The starting design was a nanobody modelled against glutathione S-transferase. Every structure and binding effect here was computed, so treat them as plausible estimates rather than measurements.

Target sequence: MQGRDIISLYTFERNNPKHSQVFSGHSLPRHLARTYGLYGKDQREAALLDMVNDGVEDLRLKYIQLIYQNYESGKAAYVEALPGQLRPFENLLSKNHGGKAFIVGDHISFADYNLVELMRNHLVLAAGCLASCPLLAAYVERVSARPHLRTYLESAAHCDRPINGNGKQ

Starting nanobody: QVQLVESGGGLVQAGGSLRLSCAASGFTVSGRYMAWYRQAPGKEREWVAAIVGDLDITKYADSVKGRFTISRDNAKNTVYLQMNSLKPEDTAVYYCYVLLVRVYWGQGTQVTVSA

Predicted structure:
Amino acid sequence: MQGRDIISLYTFERNNPKHSQVFSGHSLPRHLARTYGLYGKDQREAALLDMVNDGVEDLRLKYIQLIYQNYESGKAAYVEALPGQLRPFENLLSKNHGGKAFIVGDHISFADYNLVELMRNHLVLAAGCLASCPLLAAYVERVSARPHLRTYLESAAHCDRPINGNGKQ
Amino acid sequence: QVQLVESGGGLVQAGGSLRLSCAASGFTVSGRYMAWYRQAPGKEREWVAAIVGDLDITKYADSVKGRFTISRDNAKNTVYLQMNSLKPEDTAVYYCYVLLVRVYWGQGTQVTVSA
């Protein structure tokens, strides 16, 4: 298994109820990213990737709060707020080769896999949520279409598992 | 080219039943996350039911649990929504949905439940 396959697996596996307790700390994906060259080309890109990934995790915490704490009463307001929550990622893409590259730099990183996984979960939550973020929408499609990731996304190992432990999505 | 085509909608009295079909082309429905959404006039499109995985794990919105059943026929590459005990509040356009590398929608089929 190549390193990018390992990072994709860990990124998409951490929402698995069986694995989420094991991977909740997030330090393992970054260690793997350093090992497999998924952490930018230099220290400046690595710092930017850390900042971007912190932003991804900030949104993930809000998503988790919705799913586990107030799904029925909070979903409409959460979905209405999504365009504003997603715009920083749209803006970051627009500043990097017009959104045709990756979230930082010219090579895929752990933060791209983390962001794409979160966006795909949001597309299940609210199928139209990327309509006002065309660069982000194209980016999610482009990354999802990478051969090894596409194979995983289409596999039973991915498809047979619930997105969230309580079955809400 | 990915395409989803819904059929089976119509007018039915409250308490009645309908079966919706979503014929898929351009991909294989087996194992995929597929869902039905519906949109009532003046409301946002809402999730109704989903089926996923090789074990056909099914999930339902609380408003339809016990009344609706999602299923699929892999040989016909088709997903179904059996709707029983229909209520006027089930009146909506029903859309088939798949998430592959991107979201794809069908054109929708109208379901109207009269009191």

Numbering runs sequentially along each chain, not by an antibody scheme. CDR3 lay against the target's helical R120, L123, E141, S144 and A145, while framework Y37 and W105 rested on target A127. CDR1 reached target V124, E154 and Q169, and CDR2 met target C159 and D160. Below, residues numbered up to 105 are the binder's, and those from 120 onward are the target's.

The first variant was G53V/K59T/R102K. In CDR2, G53 had grazed C159 and D160, and K59 had grazed G167 and Q169, while CDR3's R102 leaned on E141. For binding, the combination was predicted to be harmful. No reliable pose emerged, so contacts could not explain it.

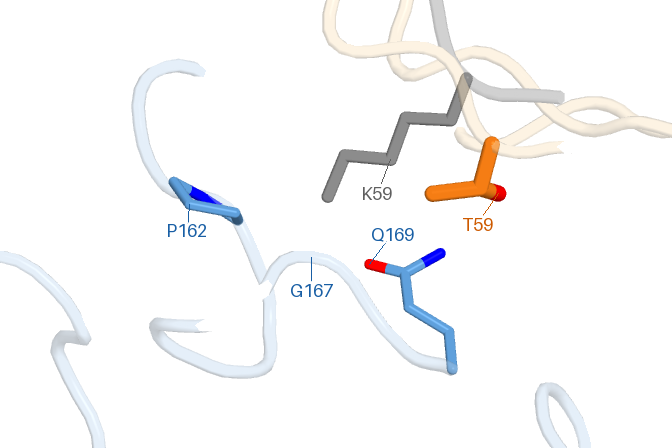
K59T near target G167 and Q169, with the old side chain gray, the new one orange and target residues blue. The close-ups each come from a single predicted structure, whose polar contacts are dashed; some don't hold up in repeat predictions, and the text doesn't count them.

G31R/Y33D changed CDR1, where G31 had brushed C159 and Y33 had covered V124 and hydrogen-bonded to Q169. The predicted consequence was weakened binding. The placement was uncertain, though a carboxylate would plausibly be a poor partner for nonpolar V124.

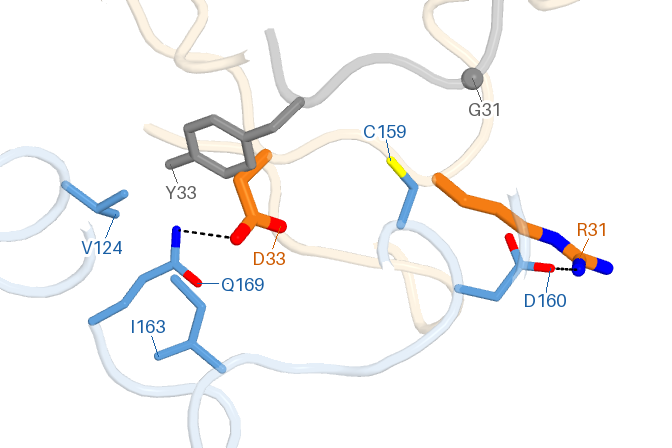
Y33D and G31R with target V124, C159 and Q169.

R32N/Y33H replaced that same tyrosine and the arginine salt-bridged to E154. Modelled target engagement fell relative to the parent. There was no trustworthy pose, but losing the charge pair may have contributed.

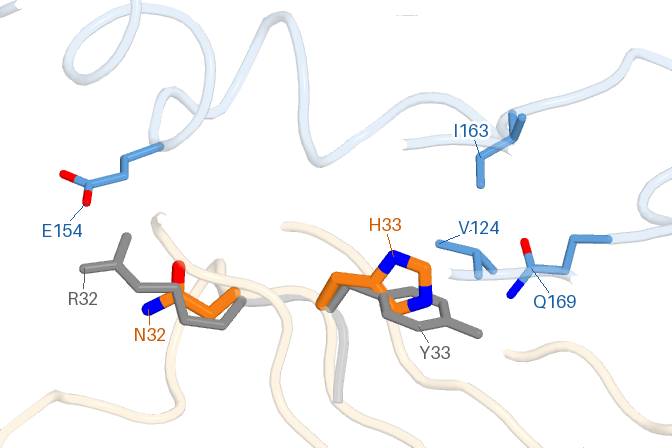
Y33H and R32N with target V124, E154 and Q169.

A50L/Y97Q/R102A altered a light CDR2 contact with Q169, a CDR3 tyrosine touching A127 and bonded to the L123 backbone, and the arginine on E141. These edits were expected to harm binding. Without a dependable pose, the cause stayed open.

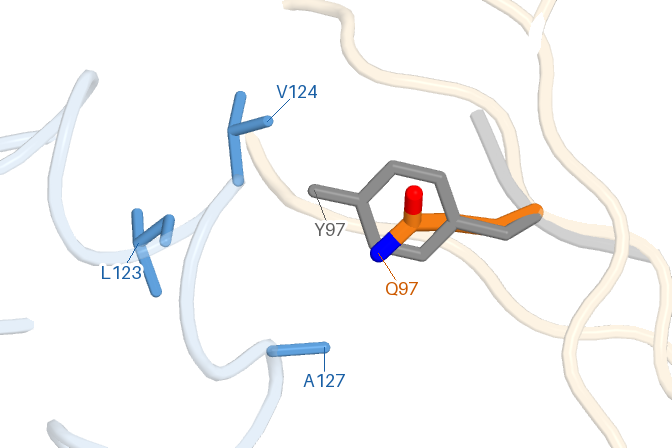
Y97Q laid onto the parent's pose, near target L123, V124 and A127.

In G31Y/R32M/L100F, the old residues had grazed C159, paired with E154 and made a backbone hydrogen bond to R120, respectively. The computed result was weaker binding. The pose was unresolved, with the missing charge at 32 again one suspect.

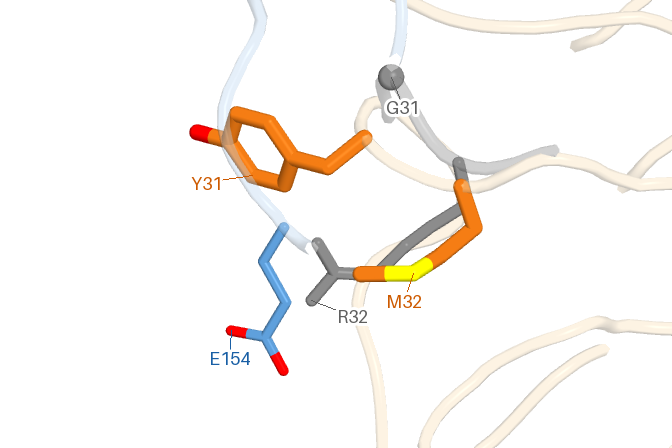
G31Y and R32M laid onto the parent's pose, beside target E154.

Y33R/Y97W exchanged two tyrosines, one on V124 and Q169, the other on L123 and A127. Predicted engagement improved greatly, and this became the parent. The binder shifted, with R33 hydrogen-bonding to H158 and the R161 backbone and lying against H158, C159 and I163. W97 covered V124, and framework Y37 and W47 gained contacts along G167 to Q169, although R32 lost E154 and D54 lost its backbone bond to D160. Arginine's reach and hydrogen-bond donors probably suited the backbone carbonyls there, but neither edit was tested alone.

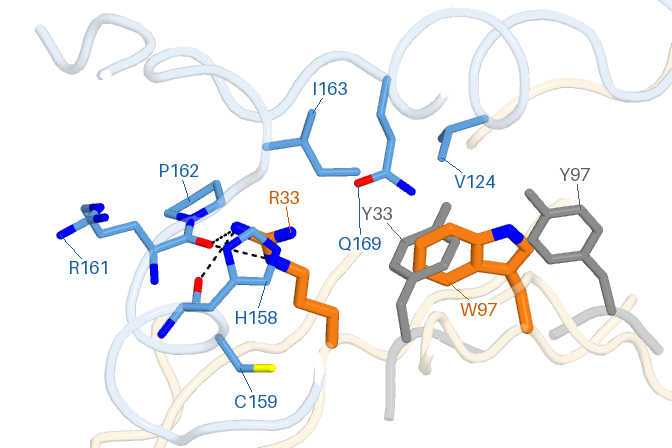
Y33R and Y97W with target V124, H158, R161 and I163.

Next came G31V/D54R, at positions that had only skimmed C159 and A156, respectively. The pair was predicted to benefit binding and was carried forward. In another shifted pose, V31 packed against A156 and C159, while R54 lay on A156 and held D160 through a salt bridge and a backbone hydrogen bond. R32 regained E154, and R33 traded its packing on H158 and C159 for V124. Reversing the charge beside D160 and adding a small nonpolar group could both have helped.

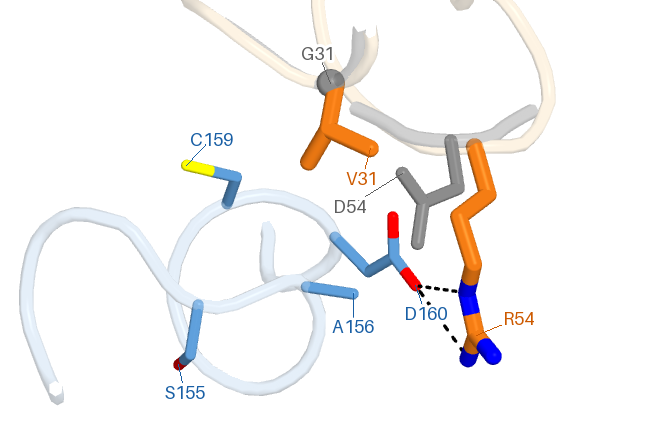
D54R and G31V near target A156, C159 and D160, with the old binder laid onto the new pose.

R32P/G53A replaced the arginine gripping both side chain and backbone of E154, and the glycine skirting C159 and D160. The modelled consequence was much weaker binding. P32 merely brushed C159, and although A53 reached D160, R33 lost V124 and Q169. Proline cannot form the salt bridge and may also have distorted CDR1.

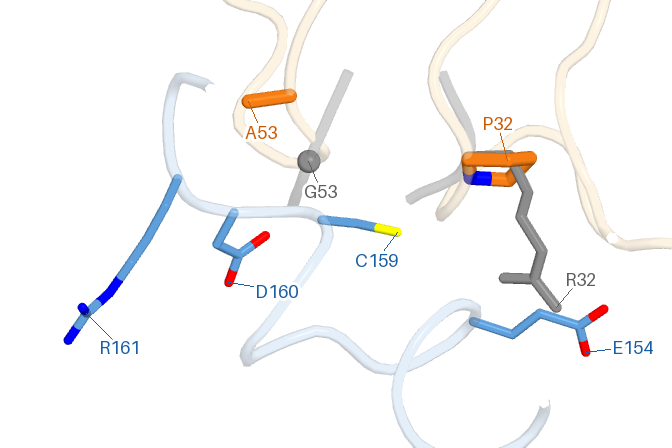
G53A and R32P with target E154, C159 and D160.

V31T/R33S/L99P involved V31 on A156 and C159, R33 on V124, I163 and Q169, and CDR3's L99 on R120. Computed engagement dropped far below the parent's. No pose was convincing, but serine was probably too short to span arginine's contacts, and proline may have strained CDR3.

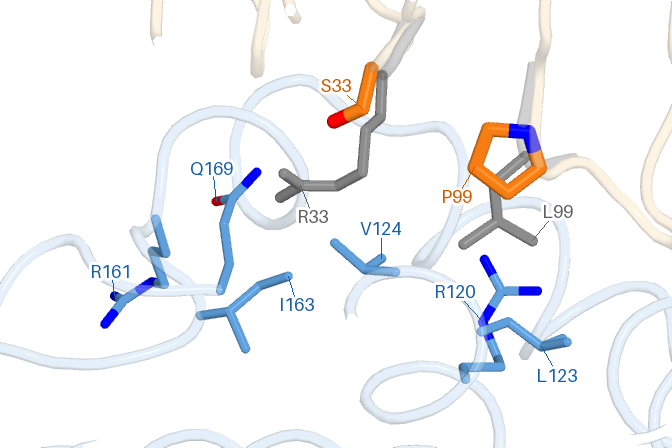
R33S and L99P laid onto the parent's pose, near target R120, V124, I163 and Q169.

V31F/R32Y/L100M changed the valine on A156 and C159, the arginine on E154 and the leucine whose backbone bonded to R120. For binding, this was predicted to be very harmful. F31 only grazed C159, Y32 touched E154 without a salt bridge, and R33 lost V124 and Q169. M100 kept the backbone bond, which suggests the trouble lay with the bulky CDR1 rings.

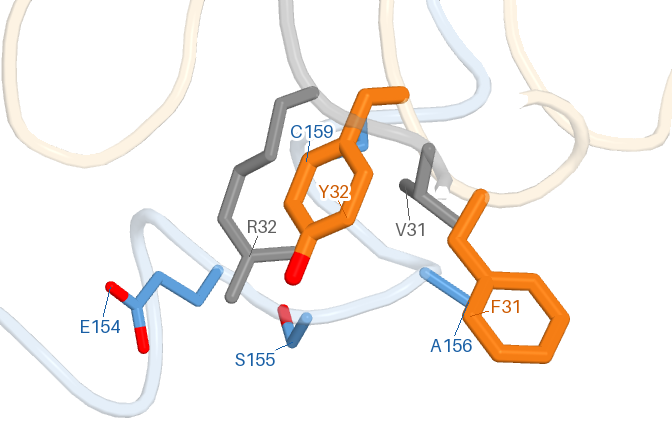
R32Y and V31F with target E154, A156 and C159.

Before L55G/K59R/W97I, CDR2's L55 had no steady contact, K59 lay along G167 and Q169, and W97 covered V124 and A127. The expected consequence was stronger binding, and the variant became the parent. R59 kept lysine's bond to the G167 backbone and added one to Q169, as a guanidinium group can. G55 stayed free and I97 hardly reached A127, but Y37 gained a bond to that residue's backbone and V103 packed against it. Removing the large ring may have let these neighbours settle, though the credit cannot be divided.

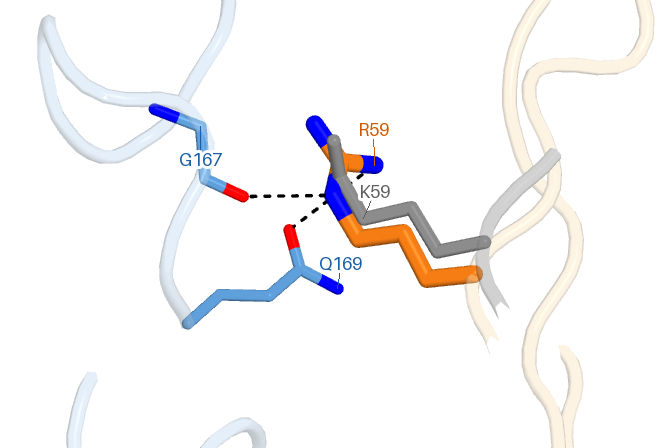
K59R beside target G167 and Q169.

I97L/V103E edited CDR3 where I97 grazed A127 and V103 rested on L123 and A127. Modelled engagement was sharply reduced. E103 kept that packing and even bonded to the G128 backbone, while Y37 lost its bond to A127. The likely cost was placing a charge against a nonpolar patch, though L97, still barely in contact, cannot be cleared.

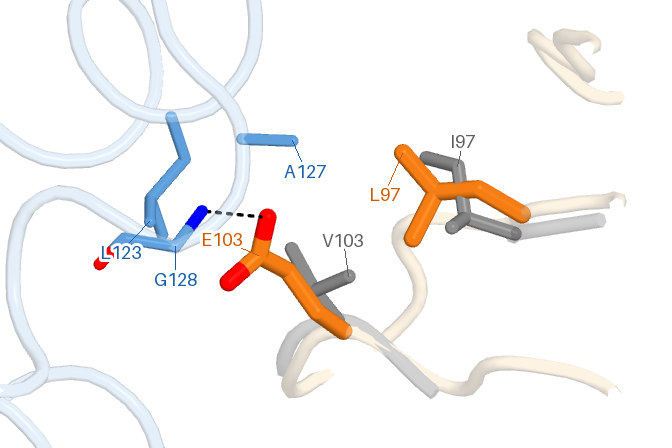
V103E and I97L with target L123, A127 and G128.

R32P/Y104I replaced the salt-bridge partner of E154 and a CDR3 tyrosine lightly touching E141. The pair was predicted to harm binding severely. Neither new residue held a steady contact, the pose moved, and V31 came off A156 and C159. Both variants carrying P32 fared badly, making it the likelier cause.

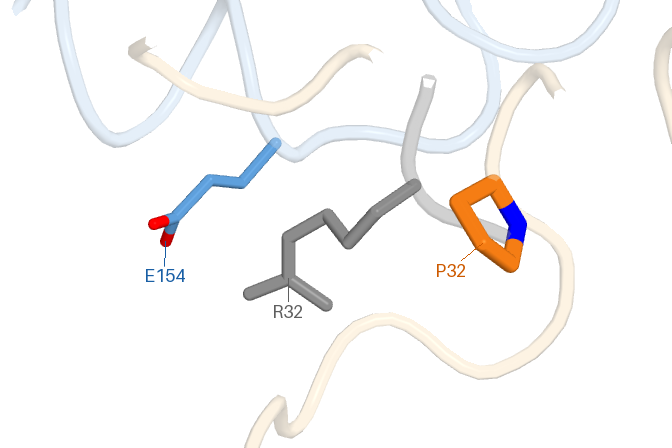
R32P beside target E154.

I97N/V101F changed the marginal A127 contact and the CDR3 valine seated among E141, S144, A145 and R150. The computed consequence was weakened binding. F101 kept those partners and added backbone bonds to R120 and E154, but R32's salt bridge and V103's contact with A127 disappeared. The larger ring may have gained locally at its neighbours' expense.

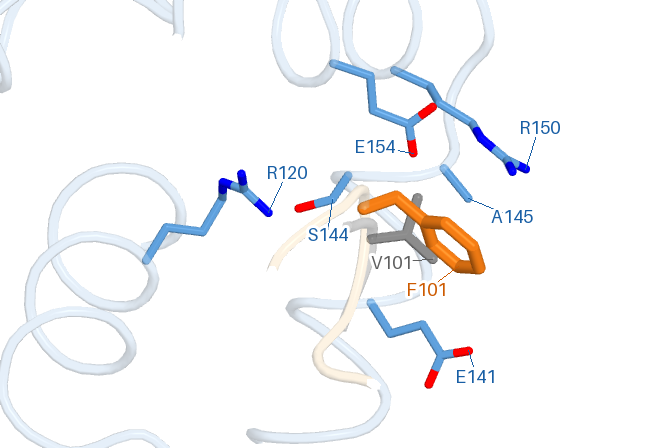
V101F among target E141, S144, A145 and R150.

V31I/R33K/I97H revisited the valine on A156 and C159, the arginine spanning V124, I163 and Q169, and the isoleucine near A127. Predicted engagement fell steeply against the parent. I31 and H97 kept similar contacts, but K33 reached only Q169, and the R32 salt bridge broke. Positive charge alone was apparently no substitute for arginine's shape at 33.

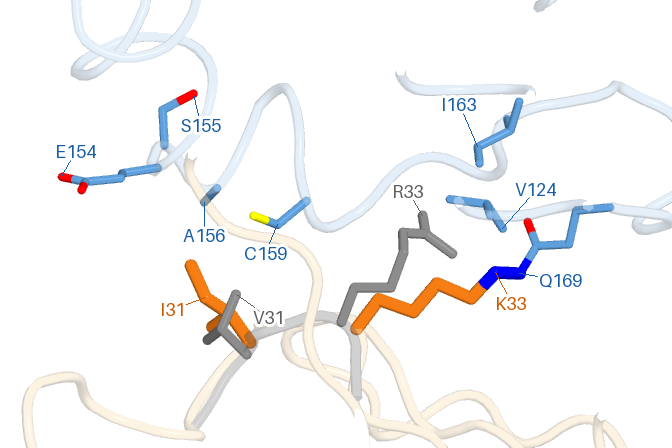
R33K and V31I with target V124, A156, C159, I163 and Q169.

V31I/L99E combined that same valine edit with replacement of the leucine lying on R120. For binding, the modelled effect was harmful. E99 formed a salt bridge with R120 and I31 kept its partners, but the binder shifted, losing the R32 salt bridge, R33's contact with V124 and Y37's bond to A127. The new charge pair seemingly did not repay those losses.

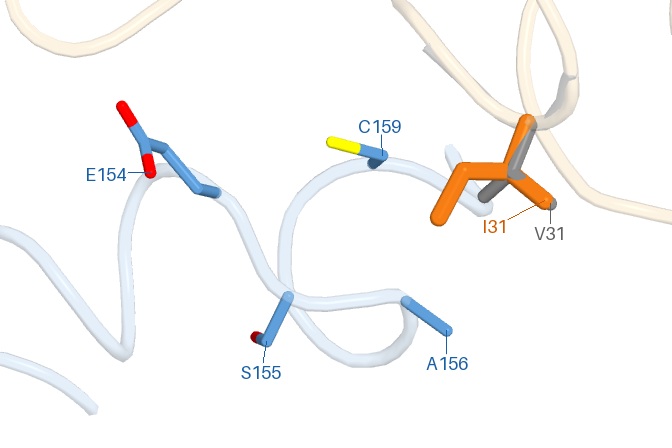
V31I near target A156 and C159, with the old binder laid onto the new pose.

R54L/R59L/R102H swapped arginines that had paired with D160, hydrogen-bonded to G167 and Q169, and paired with E141, respectively. The predicted result was greatly weakened binding. No credible pose remained, perhaps because leucine side chains cannot make those polar bonds and histidine is mostly neutral.

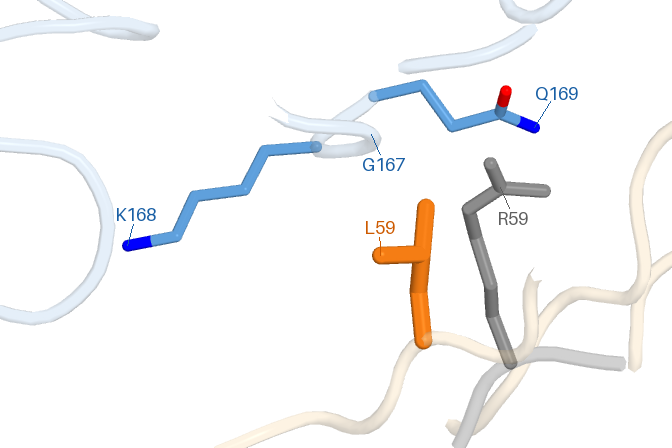
R59L beside target G167, K168 and Q169.

R33L/R54K/V103Y changed the residues on V124, I163 and Q169, on A156 and D160, and on L123 and A127. Computed engagement was far lower than the parent's. L33 retained only V124, and K54 only its backbone bond to D160. Y103 kept its packing and added a bond to the L123 backbone, but L99 left R120. The lost arginine contacts probably outweighed that gain.

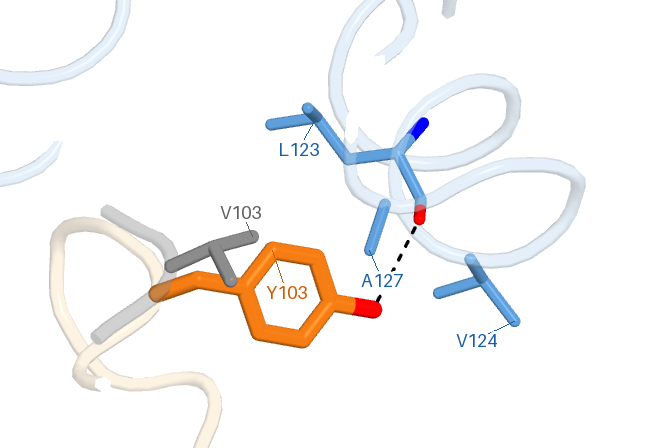
V103Y with target L123, V124 and A127.

The best design overall was G31V/Y33R/D54R/L55G/K59R/Y97I, which had a confidently modelled interface and was predicted to bind far better than the start.

Final nanobody: QVQLVESGGGLVQAGGSLRLSCAASGFTVSVRRMAWYRQAPGKEREWVAAIVGRGDITRYADSVKGRFTISRDNAKNTVYLQMNSLKPEDTAVYYCIVLLVRVYWGQGTQVTVSA

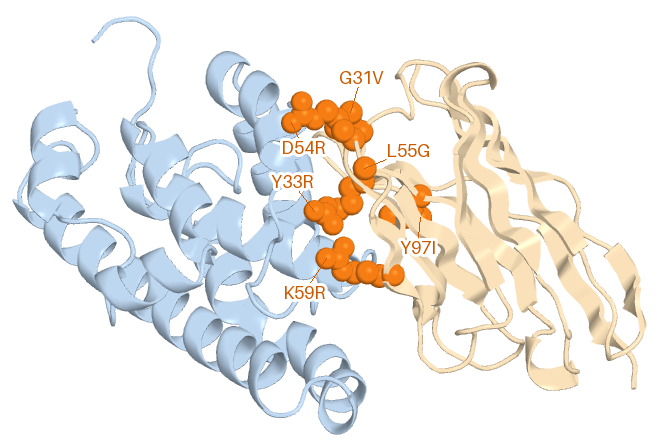
The final complex, with the target pale blue, the binder pale orange and side chains that differ from the start as orange spheres.

For this target, the predictions favor arginines facing the acidic residues: binder R32 at E154, R54 at D160 and R102 at E141. They also favor arginine at 33, spanning V124, I163 and Q169, and at 59, bonding to G167 and Q169. Modest nonpolar side chains suited much of the rest, with V31 on A156 and C159, L99 along R120, V101 against the E141 to A145 stretch, and V103 on L123 and A127. Framework Y37 and W105 completed the cover over A127, and position 97 did not need a ring.

Since edits always came in groups, these preferences are inferences. With that caution, the predictions argue against proline at 32, aromatic bulk at 31 or 101, acidic residues at 33, 99 or 103, and lysine as a stand-in at 33 or 54. They favor keeping this whole arrangement intact over adding a local bond that disturbs it.